Engineer: The target is an OsmC-like protein from Acholeplasma, possibly just one domain of it, and the binder is an 82-residue helical minibinder.

Target sequence: MNPAYKTIITNENGINGSVTADNGFTVQVAPVKGADLEHTNPEQLIGASWATCLNATIYSILKLKQLDNKARVRVEVLLFTHEKTGYRFELHAKAAIENMPFDEVKAIVEHADKFCPVSKLVSGRQGVTLEVEAY

Starting binder: QEKTLKELIKIASKLFDVYEEYGTEETEERYDDILGQLVYFYQNLTDGLGDYTEEELKKEVEKLRKAVDKFYDDAVEEYLNQ

Here is the predicted structure of the unmutated complex.
Amino acid sequence: MNPAYKTIITNENGINGSVTADNGFTVQVAPVKGADLEHTNPEQLIGASWATCLNATIYSILKLKQLDNKARVRVEVLLFTHEKTGYRFELHAKAAIENMPFDEVKAIVEHADKFCPVSKLVSGRQGVTLEVEAY
Amino acid sequence: QEKTLKELIKIASKLFDVYEEYGTEETEERYDDILGQLVYFYQNLTDGLGDYTEEELKKEVEKLRKAVDKFYDDAVEEYLNQ
Repeated sequence: MNPAYKTIITNENGINGSVTADNGFTVQVAPVKGADLEHTNPEQLIGASWATCLNATIYSILKLKQLDNKARVRVEVLLFTHEKTGYRFELHAKAAIENMPFDEVKAIVEHADKFCPVSKLVSGRQGVTLEVEAY
Repeated sequence: QEKTLKELIKIASKLFDVYEEYGTEETEERYDDILGQLVYFYQNLTDGLGDYTEEELKKEVEKLRKAVDKFYDDAVEEYLNQ
């Protein structure tokens, strides 16, 4: 089966320097202690990936429902370190839809989690959660 | 295709309405599967990922319409027979 879309992301500099997509898209990275407005890190990149994918899927469902409600996904990305086990991320997503009963928000977000390709990669792993919250 | 997206929304509306009225725990998995197919096709169109011919668009829409129509008939029958 052929992919519908392919991109290649290259890092040749480790934690300091550029990360470049094959179409020319480029971001600069630095360690978390060196983070600023012009340098990102793996924590922000994985959080942005899930927040974007999940919220795009929520909006797709809202459009099919002919709803104009505003949706928001926040992803907390936690870095844990341990001298024996090394580095570990936790990801905790919180999704909200404005002006909607909680039960309906939960139903939409649960479907979005099932359909979202980033959710399919991360959901079910230890330390990865998704909850509904108030907008 | 603007016309195709409008047809998808119409098909989805029927799915939502029938599940709200006649849905049960026994029909939930079938509902989720059909909704997933609608979201998939909707995203393909809005993301520009498919090179659909006009005929392929019509076939995909009709496939989804038939799936929702079958779900409607089955869900109503199962509900009335309880």

Where do they meet?

Analyst: Mainly along the target's helices, at Ser60, Lys63, Leu64, Lys65, His111, Lys114 and Phe115, plus Gln66 in a loop. The binder faces them with its first and second helices. Structures and outcomes here are computed, with each effect judged from how a model rates the interface and nothing measured in a lab.

Engineer: What does F16Y+L38F+V39D do to the starting binder?

Analyst: It brings a large predicted loss, with no reliable bound structure. Originally, binder Phe16 rests against target Leu64 and Lys65, Leu38 grazes Leu64, and Val39 nestles against Leu64 and Phe115. Burying aspartate's charge in that greasy patch is a plausible cause, though the other substitutions may contribute.

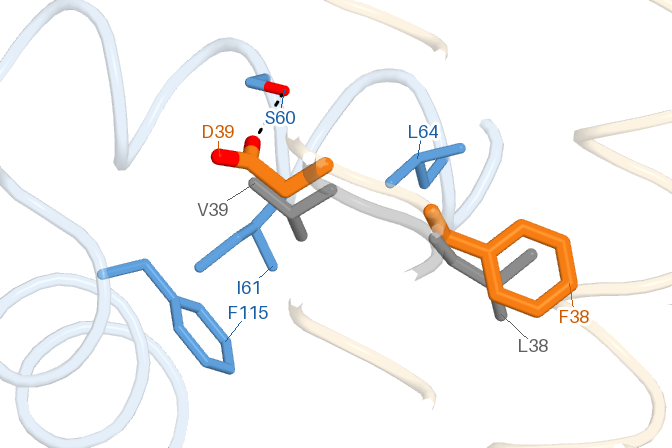
V39D and L38F near target Leu64 and Phe115, with old side chains gray, new ones orange and target residues blue. Only one of the repeated predictions is pictured each time, with dashes for its possible hydrogen bonds; the text follows the consensus of the predictions, so the two can differ.

Engineer: And F16D+G36L+Y42M?

Analyst: This variant is expected to be a much weaker binder. Asp16 forms a salt bridge with target Lys65 but gives up the ring's contact with Leu64. Leu36 meets target Phe115, which glycine only brushed, and Met42 keeps tyrosine's partners, target Ser60, Lys63 and Leu64. The new contacts apparently cannot make up for the lost aromatic rings.

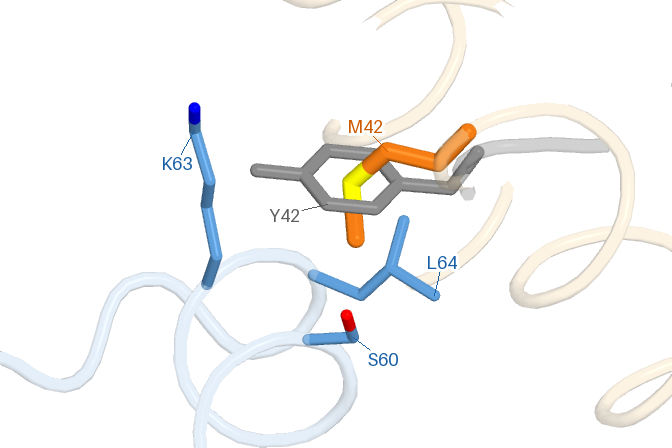
Y42M beside target Ser60, Lys63 and Leu64.

Engineer: How does Y31S+D32N fare?

Analyst: The modelled interaction gets weaker. Binder Tyr31 lies against target His111, which the short serine no longer reaches. Asn32 keeps aspartate's hydrogen bond to His111 but, being neutral, loses the salt bridge to target Lys114. Either loss could matter.

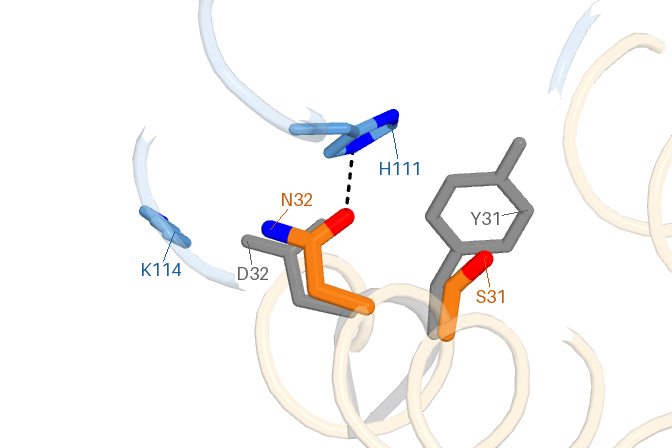
D32N and Y31S with target His111 and Lys114.

Engineer: What about I9N+Y42I?

Analyst: That is predicted to diminish binding. Asn9 still touches target Gln66, as isoleucine did. Ile42 holds on to target Lys63 and Leu64 but loses Ser60, suggesting that it spans less surface than tyrosine. Binder Leu5 and Leu38 settle against Lys63 and Leu64 respectively, without rescuing the variant.

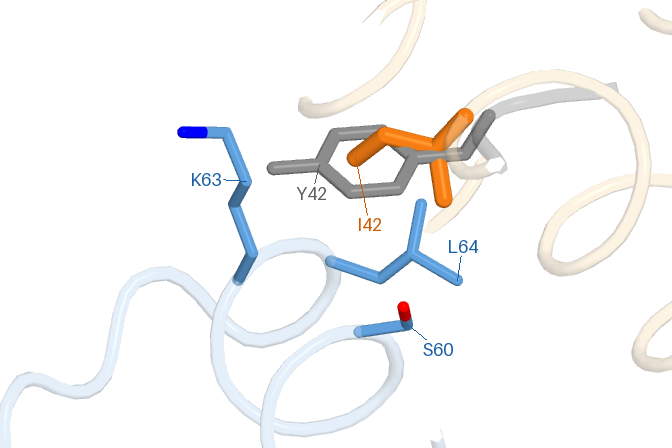
Y42I next to target Ser60, Lys63 and Leu64.

Engineer: What happens with Y31A+L35Y?

Analyst: It is expected to be a weaker binder. Tyr35 keeps leucine's contacts with target His111 and Phe115 and also reaches Ile61, but Ala31 loses touch with His111. A ring at binder position 35 may be no replacement for one at 31, or may itself fit poorly.

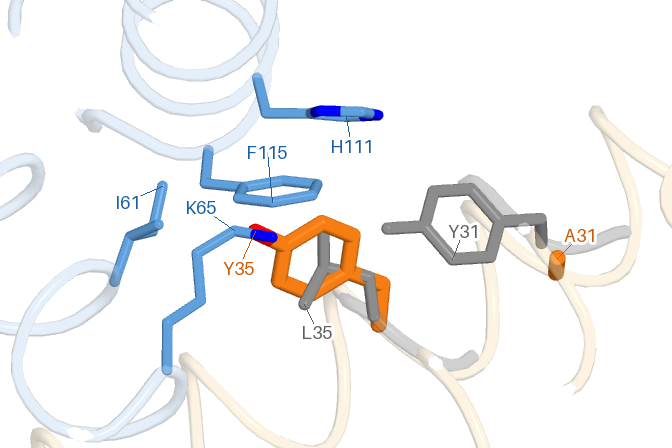
L35Y and Y31A among target Ile61, His111 and Phe115.

Engineer: And I34V+L38I+D47F?

Analyst: A predicted gain, so this becomes the running best. Ile38 sits firmly against target Leu64, which leucine only grazed. Phe47 lightly touches target Ala56 and Ser60, where aspartate had no lasting contact, and position 34 stays clear of the target. Better nonpolar packing is a reasonable explanation, but no single substitution can take the credit.

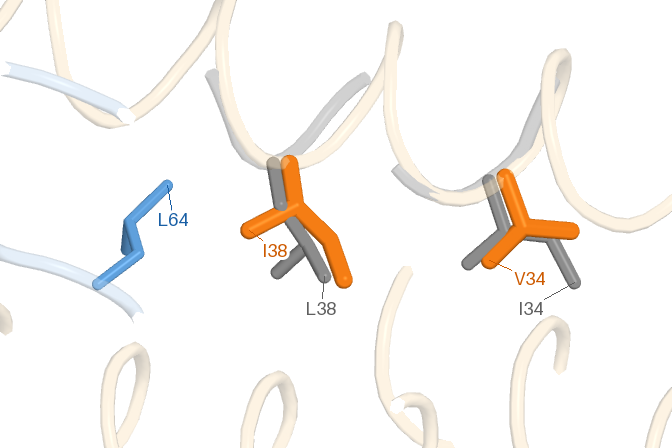
L38I and I34V, shown with target Leu64.

Engineer: On that new background, what does F16L+L35I do?

Analyst: The modelled interaction gets much weaker. Leu16 retains target Lys65 but loses Leu64, while Ile35 only skims target His111 and Phe115, which leucine pressed against. Both remain hydrophobic, so reach and shape seem to matter beyond greasiness alone.

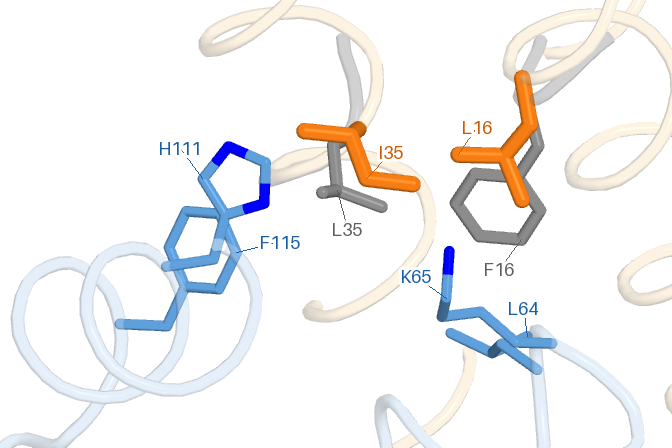
L35I and F16L with target Leu64, Lys65, His111 and Phe115.

Engineer: How about D32A+L35M+F47L?

Analyst: Predicted binding is about unchanged, and the running best stays. Ala32 gives up the hydrogen bond to target His111 and the salt bridge to Lys114, though binder Glu28 now bonds to His111, perhaps compensating. Flexible Met35 preserves leucine's contacts with His111 and Phe115, and Leu47 loses phenylalanine's faint ones. In this combination, Asp32 and Phe47 look dispensable.

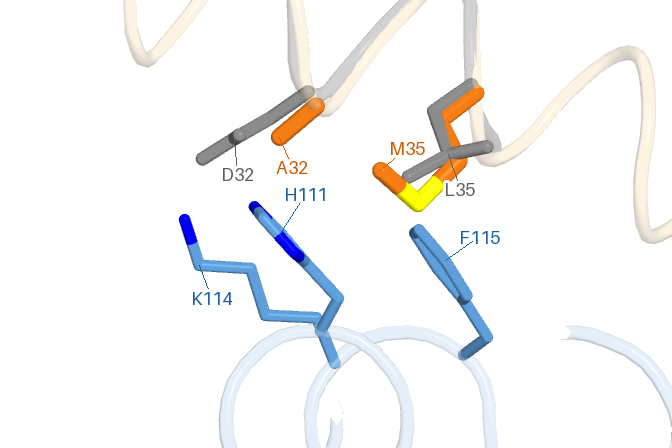
D32A and L35M facing target His111, Lys114 and Phe115.

Engineer: And F16L+D32E+F47Y?

Analyst: A large predicted loss. The model cannot place this binder with confidence, so there are no new contacts to read. Glu32 keeps the charge that paired with target Lys114, and Tyr47 alters a marginal contact. Suspicion falls on F16L, which earlier lost target Leu64, but it is not isolated.

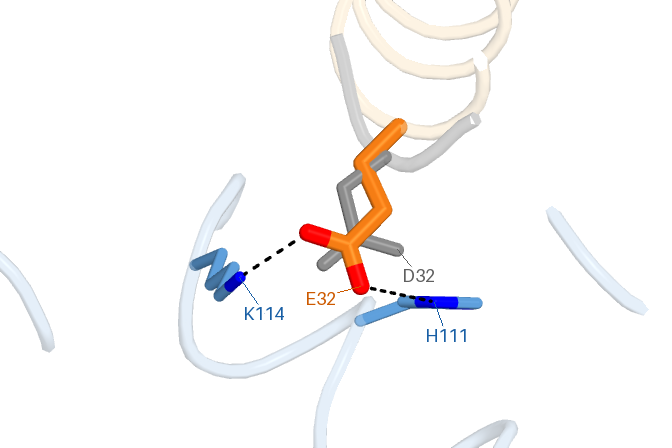
D32E near target His111 and Lys114.

Engineer: What comes of A12Y+D32I+V39M?

Analyst: It is predicted to diminish binding sharply, again with no dependable placement. Binder Ala12 and Val39 both fit against target Leu64, so larger side chains could crowd it. Ile32 also cannot make aspartate's polar bonds to target His111 and Lys114.

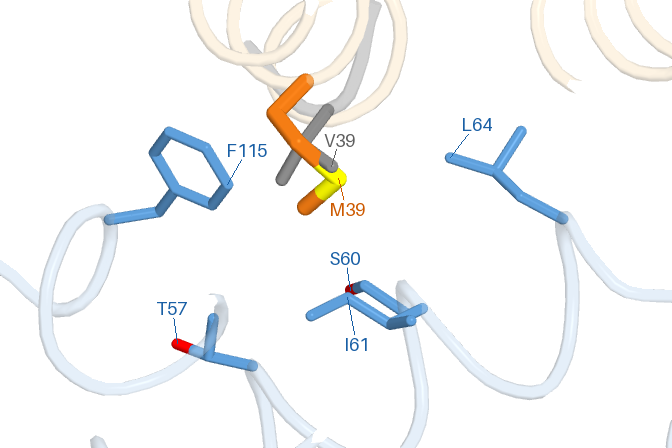
V39M amid target Ser60, Ile61, Leu64 and Phe115.

Engineer: And V39M+Q43Y?

Analyst: This is expected to be a far weaker binder, and no trustworthy complex emerges. Methionine is longer than the valine tucked against target Leu64 and Phe115, and tyrosine replaces a glutamine that hydrogen-bonds to target Ser60. Crowding is plausible at either position.

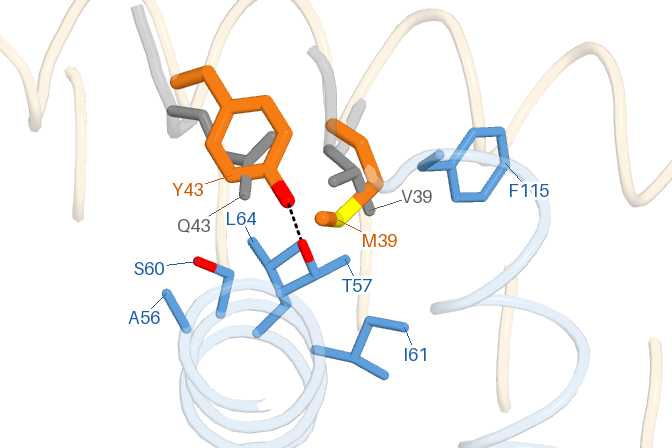
V39M and Q43Y by target Thr57, Ser60, Leu64 and Phe115.

Engineer: What does A12L+F16I+Y42W give?

Analyst: A predicted loss. Leu12 still meets target Leu64, and Trp42 keeps tyrosine's contacts with Ser60, Lys63 and Leu64. Ile16, however, loses Leu64 and only brushes target Lys65. Binder Tyr31 also leaves target His111, hinting that the binder shifts as a whole.

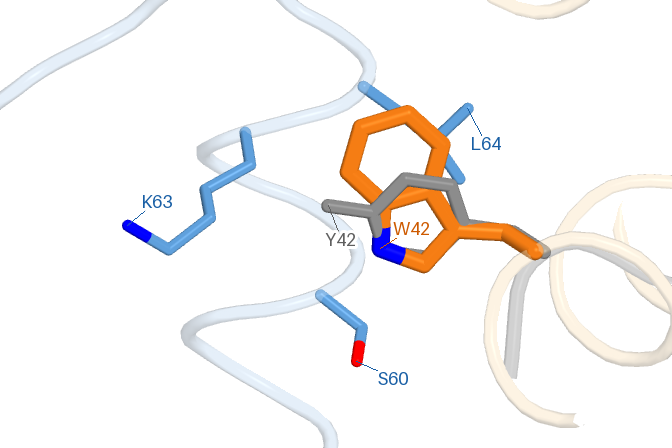
Y42W alongside target Ser60, Lys63 and Leu64.

Engineer: How does I9G+V39T+Y42R compare?

Analyst: The modelled interaction gets far weaker, with no credible binding arrangement. Glycine removes the side chain touching target Gln66 and can loosen a helix. Threonine matches valine's shape but brings a hydroxyl toward target Leu64 and Phe115, while arginine puts positive charge near target Lys63. Any of these could hurt.

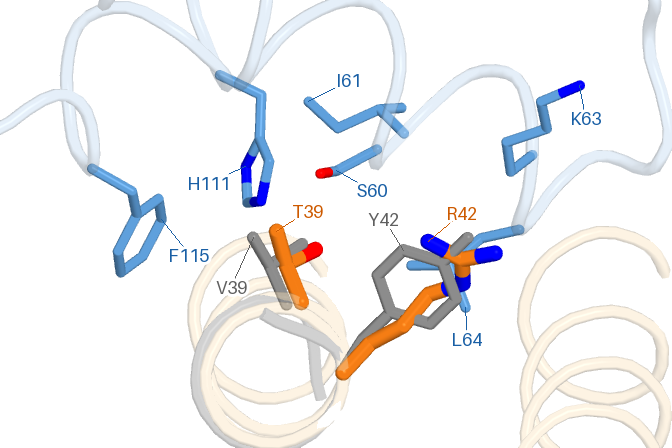
Y42R and V39T with target Lys63, Leu64 and Phe115.

Engineer: And I9V+V76I?

Analyst: There is no clear predicted change, so neither is carried forward. Val9 touches target Gln66 just as isoleucine does, and position 76, on the binder's third helix, stays out of the interface. Position 9 seems to tolerate a slightly smaller nonpolar residue.

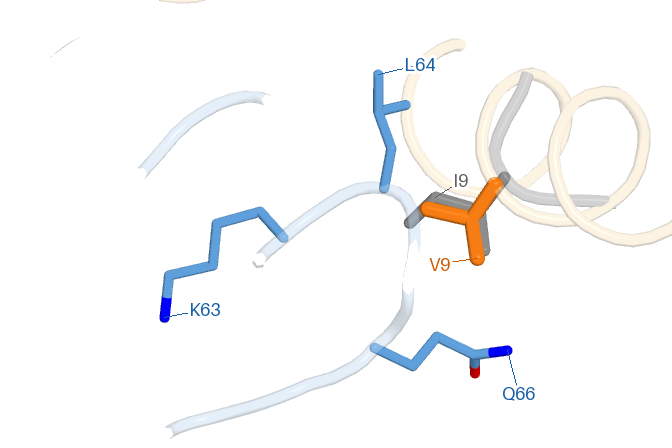
I9V near target Lys63, Leu64 and Gln66.

Engineer: What about E20D+Y40H?

Analyst: It is predicted to boost binding, and both substitutions join the running best. Neither binder position holds a lasting contact with the target before or after, so the contacts do not explain the gain.

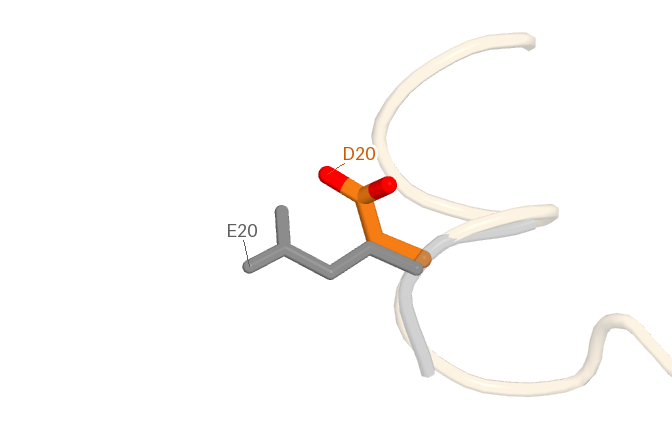
E20D, with no target residue close enough to be drawn.

Engineer: From there, what does Y31F+D32S+F47K do?

Analyst: It gives a predicted loss. Phe31 still lies against target His111. Ser32 hydrogen-bonds to target Lys114 but drops the bond to His111, while binder Asp33 takes over the salt bridge. Lys47 lacks phenylalanine's light contacts. The missing His111 bond, tyrosine's lost hydroxyl or the added positive charge might be responsible.

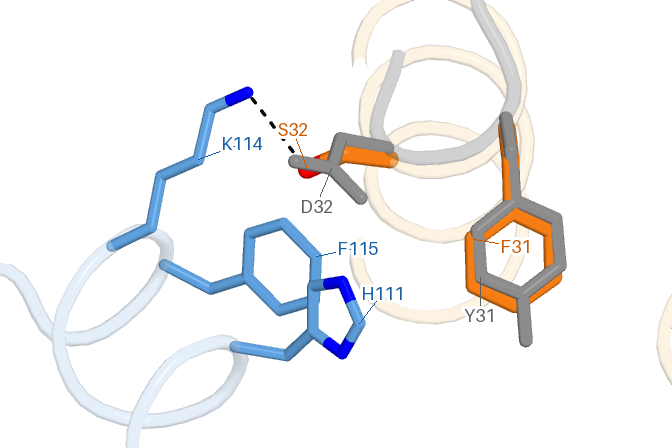
D32S and Y31F opposite target His111, Lys114 and Phe115.

Engineer: And L8I+A12L+F16M?

Analyst: This variant is expected to be a much weaker binder. Ile8 moves snugly against target Leu64, which binder Leu12 and Ile9 also touch, but Met16 loses it and merely grazes Lys65. Binder Asp32 leans on target Lys114, while Ser13 loses its hydrogen bond to target Gln66 and Tyr31 leaves His111. Extra contact around Leu64 seems to come with a poorer overall fit.

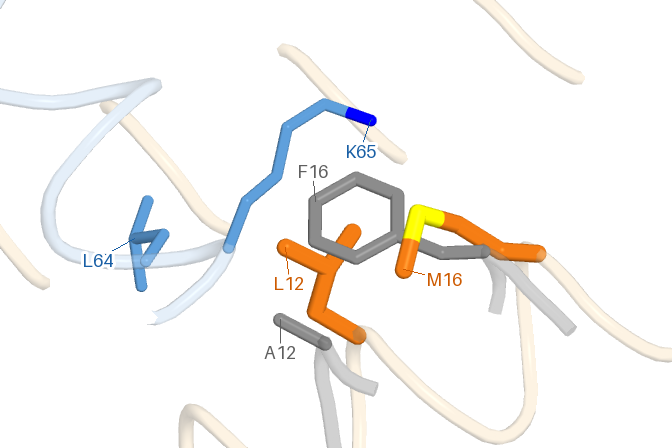
A12L and F16M beside target Leu64 and Lys65.

Engineer: Which design comes out best overall?

Analyst: The one carrying E20D+I34V+L38I+Y40H+D47F. It is expected to be a much stronger binder than the start, with a confidently modelled interface. The original contacts remain, Ile38 lies against target Leu64, and binder Gln43 now hydrogen-bonds to target Thr57 as well as Ser60.

Final binder: QEKTLKELIKIASKLFDVYDEYGTEETEERYDDVLGQIVHFYQNLTFGLGDYTEEELKKEVEKLRKAVDKFYDDAVEEYLNQ

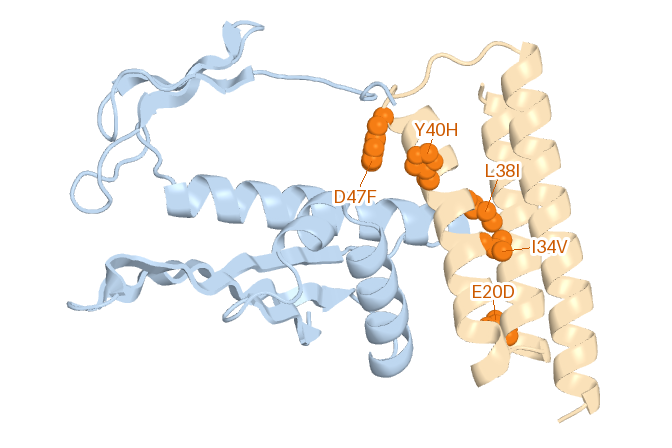
The whole final complex, target pale blue and binder pale orange, with side chains that differ from the start as orange spheres.

Engineer: So what does this target want from a binder?

Analyst: The predictions favor a close nonpolar fit around target Leu64 and Phe115. On the binder, that means a small Ala12, the ring of Phe16, compact Val39, isoleucine at 38, and leucine or perhaps methionine at 35. Tyrosines at 31 and 42 cover target His111 and the surface from Ser60 to Leu64, and isoleucine or valine suits position 9.

At the edges, the favored design keeps hydrogen bonds from binder Ser13 to target Gln66 and from Gln43 to Thr57 and Ser60. Binder Asp32 suits target His111 and Lys114, though it may be replaceable when another residue bonds to His111.

The predictions argue against replacing Phe16, putting polarity or extra length at 39, enlarging Ala12, or giving up either tyrosine. Because these substitutions always come in groups, each preference is an inference from recurring patterns.